The target was an exonuclease from Brachyspira, possibly a single domain of the protein. Its site combined a loop carrying a methionine and two lysines with nearby helices bearing aromatic and basic side chains.

Target sequence: MALDGKENNIIDLITNTYQHISGIGPKKEALLWEEGLTDWQSALKNINYYAMPNSIREALKDELPKSIYNLNSKNYDYFLKKFPNQILYRLYPMFMDKTVFLDIETTGMKPAKSYVTVIGCYDGKDMQVFVHGKNERDFLDYIKNYSIVVTFNGSCFDIPFLERYFNTKIKCAQIDLRFVLKDLGYTGGLKKIEKDVGIDRGDDMLGVNGYTAVLLWNYYLDTKDETAIDSLIHYNLLDTIDLEYLLCLAYNKYAEKYKTSLLDYKELPSVNKYKPNKKLIDYLHKHPHKYSPKNDD

Starting minibinder, 73 residues: MSSDEEEELRQRIIKLADDFDQRKAESGSDDFTPEEVRSLFEVNDAMQQVDDDSPLMKAFKDFLEKYVYSDDN

All structures and binding outcomes described here were computed, not measured. Each step was made on the incumbent, the best design up to that point.

## Step 1: R38L/Y69P

Binder R38, in helix 2, lay against target Y211, while Y69, in the loop after helix 3, touched target P111, P160 and R164. For R38L/Y69P, predicted binding deteriorated sharply versus the starting design, which was retained. The variant could not be placed reliably on the target. Proline may have cost both ring contacts and backbone freedom, but its effect was not separated from that of R38L.

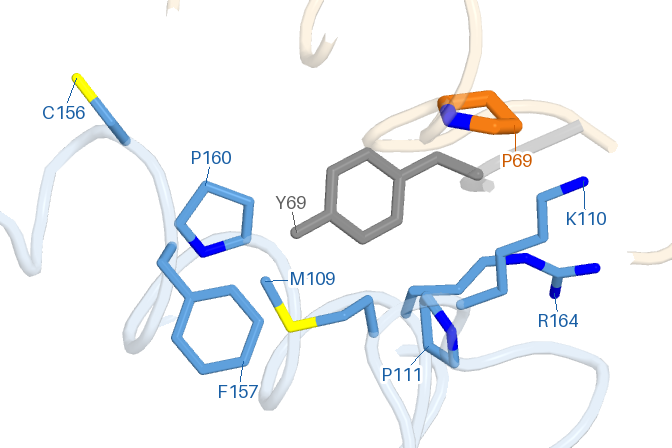
Y69P, with the old side chain in gray, the new one in orange and target residues, including P111, P160 and R164, in blue. Here and below, any dashes link polar atoms that lie close in one sampled model; the description keeps to bonds found in a majority of the models.

## Step 2: D62S/Y69F

Binder D62, in helix 3, had no consistent target contact; Y69 lay against target P111, P160 and R164. When D62S/Y69F was introduced, predicted affinity rose, and both replacements were carried forward. S62 made no lasting contact either. F69 kept a backbone hydrogen bond to target R164 and added target F157 and F161, although binder E65 lost its salt bridge to R164. Removing the hydroxyl plausibly suited this nonpolar patch, but D62S may also have contributed.

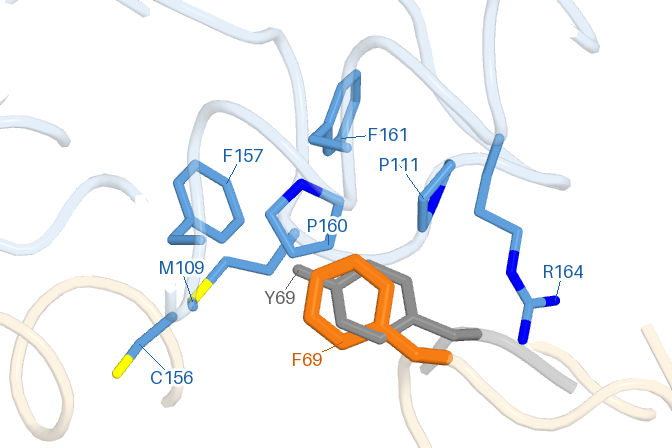
Y69F beside target P111, F157, P160, F161 and R164.

## Step 3: M47N

Binder M47, in helix 2, made a backbone hydrogen bond to target R178. The M47N variant was predicted to bind far less avidly than the incumbent. N47 held no regular contact, and salt bridges from binder D51 and D52 to target K182 and R178 disappeared. Asparagine favors helices less than methionine does and may have unsettled the helix end and the acidic loop beyond it.

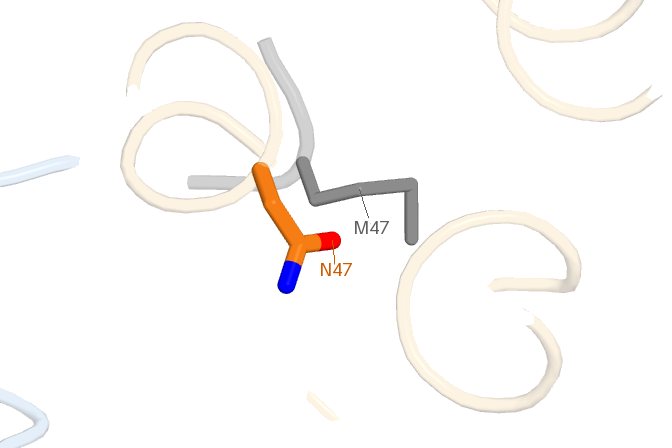
M47N, with no target residue near enough to be drawn.

## Step 4: F41N

Binder F41, in helix 2, sat between the target's T107–M109 loop and its G210, Y211 and V214. With F41N, the binder was expected to bind much less tightly. No dependable bound arrangement emerged. A small polar amide probably could not fill the largely nonpolar space occupied by the ring.

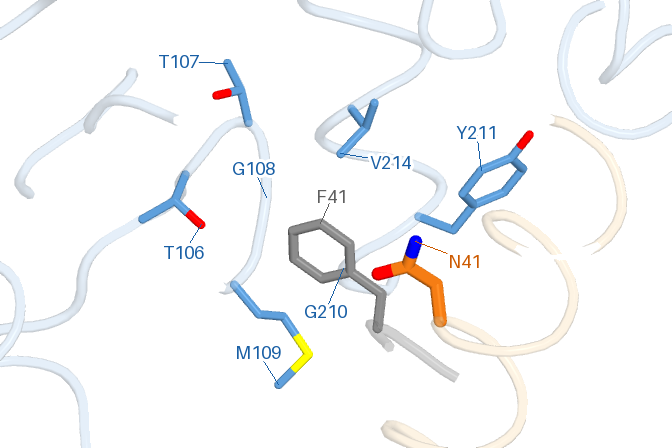
F41N among target G108, M109, G210, Y211 and V214.

## Step 5: N44L

Binder N44, in helix 2, touched target M109. For N44L, modelled binding improved over the incumbent, and the replacement was kept alongside D62S/Y69F. L44 contacted both M109 and F157 of the target, and binder L64 now reached target C156. Leucine likely matched these hydrophobic neighbors better than asparagine, while also supporting the helix.

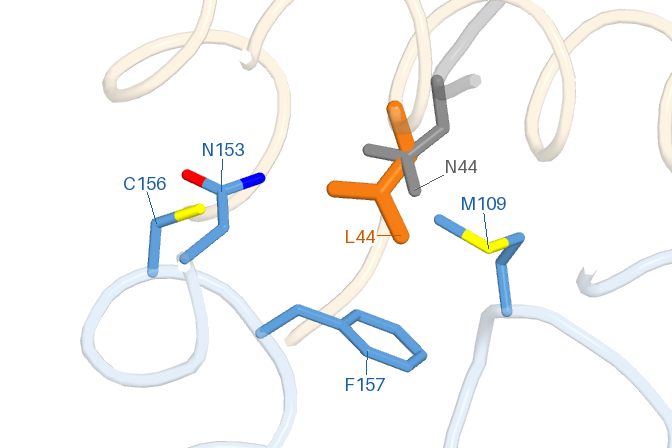
N44L near target M109, N153, C156 and F157.

## Step 6: F32W

Binder F32, in the loop before helix 2, rested against target K110. When F32W was put into the binder, predicted affinity fell steeply. W32 only grazed K110, and binder Y67 lost its backbone hydrogen bond to that lysine. The larger ring may have fitted poorly against the target loop, a cost that new salt bridges from binder D30 and D31 apparently did not offset.

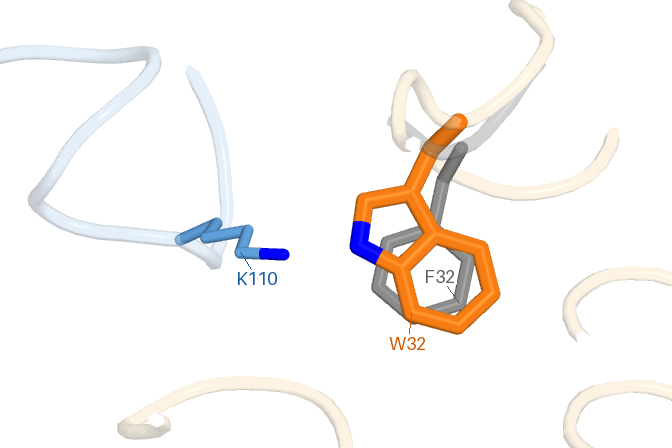
F32W next to target K110.

## Step 7: F41Y

Binder F41 contacted target G108, M109, G210, Y211 and V214. The F41Y variant was predicted to bind less avidly than the incumbent. Y41 kept these neighbors except G210 and formed hydrogen bonds to target T106 and G108. Those bonds may not have repaid the cost of stripping water from the hydroxyl and fitting it into the pocket.

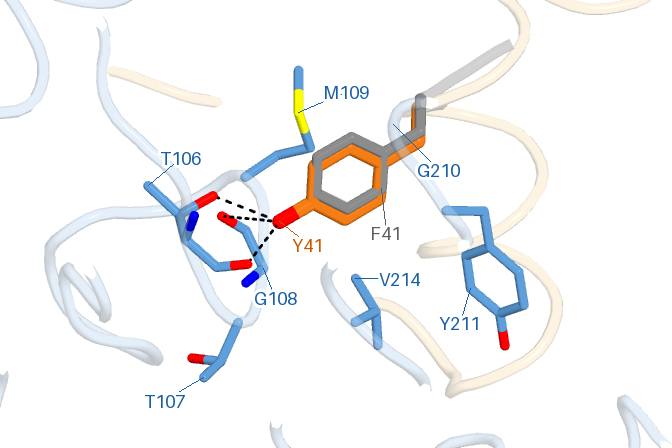
F41Y among target T106, G108, M109, Y211 and V214.

## Step 8: V37M/Q49M

In binder helix 2, V37 lightly brushed target G108 and Y211, and Q49 lay against target G188. With V37M/Q49M, the binder was expected to bind less tightly. M37 met target G108 and P293, and M49 stayed on G188, but binder L44 and V68 both lost target M109. Added bulk may have shifted the binder off that methionine, although neither replacement was tested alone.

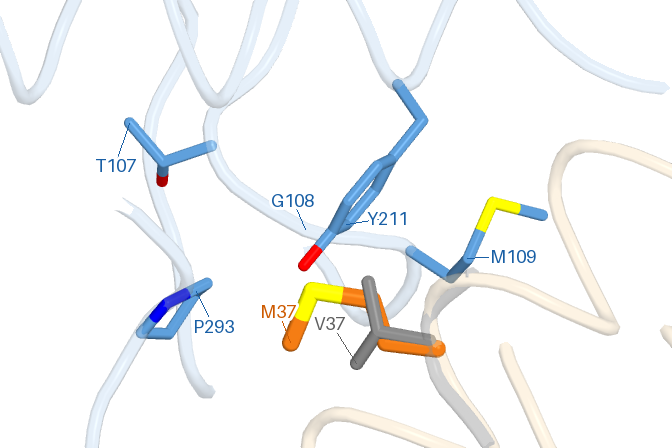
V37M near target G108, M109, Y211 and P293.

## Step 9: F32V/F41L

Binder F32 touched target K110, and F41 filled the pocket bordered by target M109, Y211 and V214. For F32V/F41L, computed binding deteriorated greatly versus the incumbent. The complex was too uncertain for contacts to be assigned. Exchanging two rings for smaller aliphatic side chains probably removed too much packing surface, with the share of each unknown.

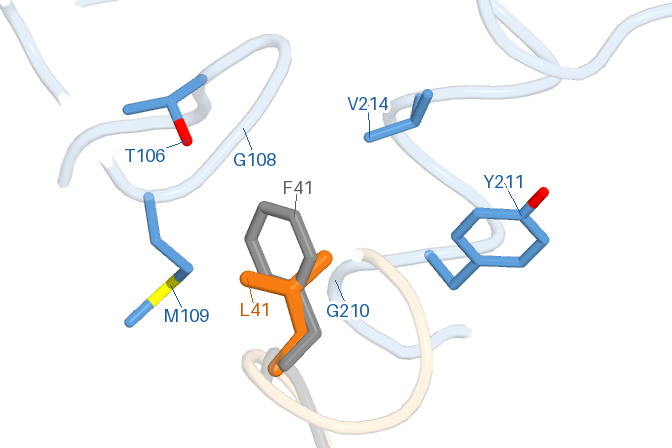
F41L among target G108, M109, Y211 and V214.

## Step 10: F20L/Q49E

Binder F20, in helix 1, made marginal contact with target K110, while Q49 adjoined target G188. When F20L/Q49E was introduced, predicted affinity fell. L20 had no persistent target contact, E49 remained on G188, and binder Y67 lost its hydrogen bond to target K110. The smaller leucine may have altered packing near that lysine, or the new charge may have been poorly accommodated; the contacts did not settle which.

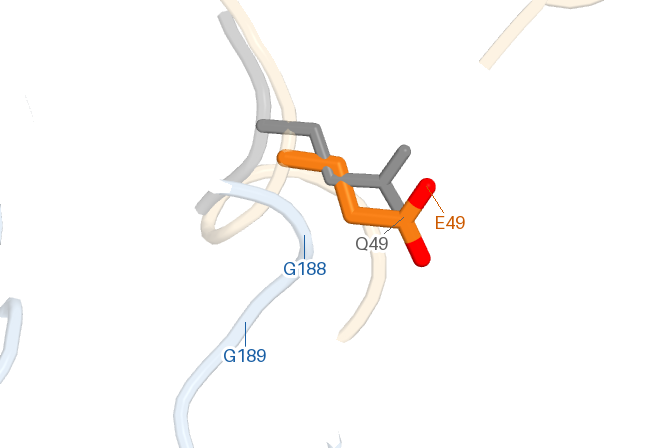
Q49E beside target G188 and G189.

## Step 11: V68D/F69Y

Binder V68, in helix 3, touched target M109, and F69 covered target P111, F157, P160, F161 and R164. The V68D/F69Y variant was predicted to bind far less avidly than the incumbent. Its position on the target was unresolved. Tyrosine at 69 had allowed a defined complex in the starting design, so a carboxylate beside target M109 seemed the likelier cause, though both replacements could have mattered.

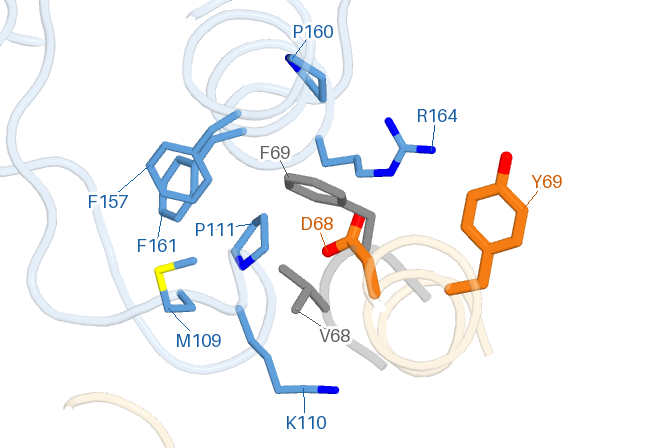
V68D/F69Y laid onto the earlier design's pose, near target M109, P111, F157 and F161.

## Step 12: D31T/R38S

Binder loop residue D31 lay against target K113, and R38 reached target Y211 and P288. With D31T/R38S, the binder was expected to bind much less tightly. T31 still touched K113, and S38 kept Y211 but not P288. Losing a negative charge near lysine and shortening the arginine could both have hurt, but the modest contact changes did not explain so large a drop.

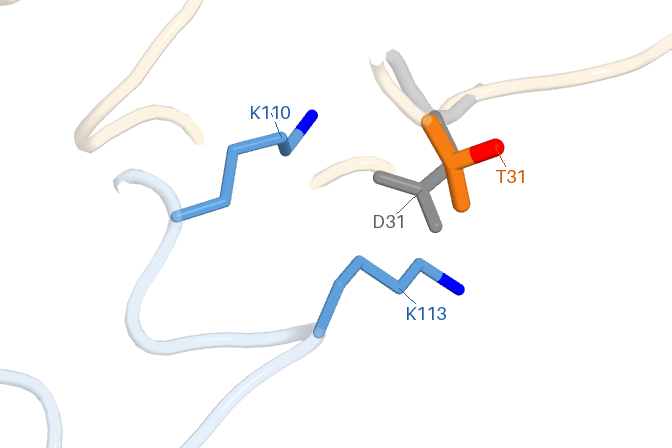
D31T near target K110 and K113.

## Step 13: D71A

Binder D71, in the C-terminal loop, had no stable contact with the target. For D71A, predicted binding held roughly steady, and the incumbent was retained. A71 likewise found no partner, suggesting that this side chain contributed little to the interface.

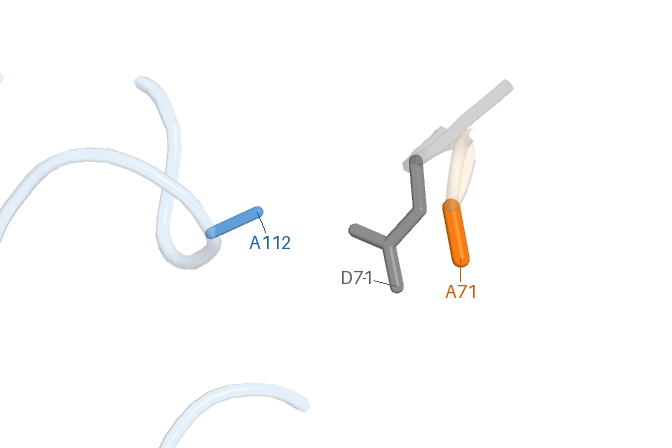
D71A near target A112.

## Step 14: F32W/Y67D

Binder F32 rested on target K110, to which Y67, in helix 3, made a backbone hydrogen bond. When F32W/Y67D was put into the binder, modelled affinity fell sharply. No trustworthy complex was obtained. F32W alone had already produced a large predicted loss, so any further effect of Y67D could not be judged.

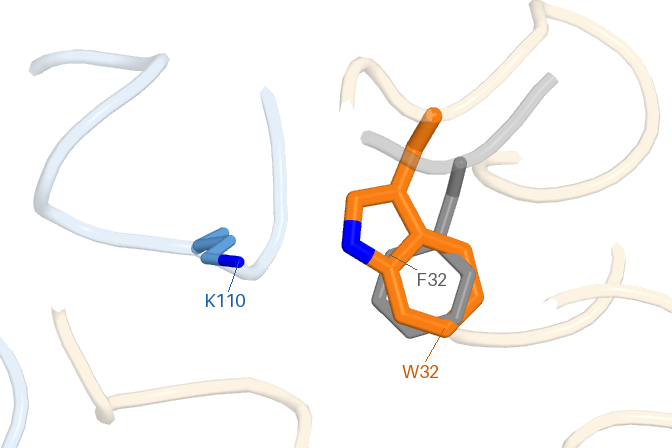
F32W beside target K110.

## Step 15: F20H/L44P

Binder F20 skimmed target K110, and L44 lay against target M109 and F157. The F20H/L44P variant was predicted to bind far less avidly than the incumbent. It adopted no well-defined position on the target. Proline lacks the backbone amide hydrogen used in helical bonding and may have distorted helix 2, although a cost from F20H could not be excluded.

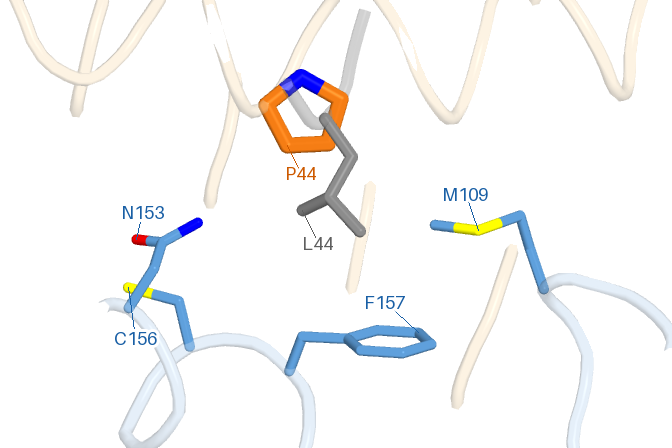
L44P near target M109, N153, C156 and F157.

## Final design and target preferences

The best design carried N44L/D62S/Y69F and was predicted to bind far better than the starting design, with a confidently modelled interface.

Final sequence: MSSDEEEELRQRIIKLADDFDQRKAESGSDDFTPEEVRSLFEVLDAMQQVDDDSPLMKAFKSFLEKYVFSDDN

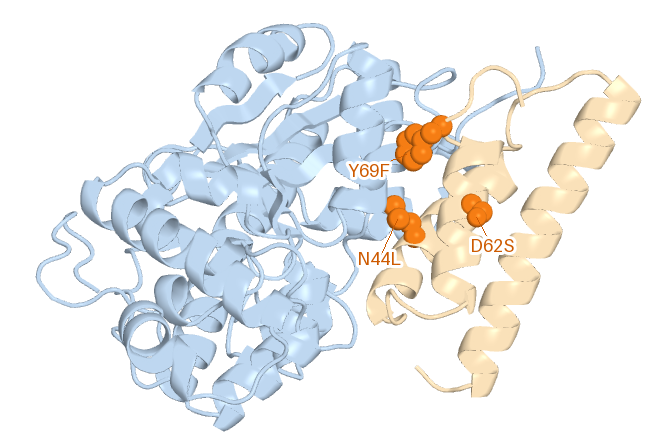
The final complex, with the target in pale blue, the binder in pale orange and the N44L/D62S/Y69F side chains as orange spheres.

The predictions favored a hydrophobic center built around target M109 and F157. On the binder, this meant phenylalanine at 41 against target M109, Y211 and V214, leucine at 44 between M109 and F157, and nonpolar L40 and V68 beside M109. Phenylalanine at 69 suited the target's P111, F157, P160 and F161 patch, although its apparent benefit was seen only together with D62S.

Around this center, the favored binder kept acidic D30, D51 and D52 opposite target K113, K182 and R178, respectively. It also retained F32 on target K110, R38 on target Y211 and P288, and Q48 hydrogen-bonded to the backbone of target L190. Methionine was preferred to asparagine at binder position 47, despite having no steady target contact in the final complex.

The predictions disfavored asparagine or tyrosine at binder position 41 and tryptophan at 32. Evidence from paired replacements also argued, less directly, against proline at 44 or 69, aspartate at 68 and smaller side chains at 32, 38 or 41. Extra hydrogen bonds and salt bridges did not improve predicted binding when they came with a change to either F32 or F41.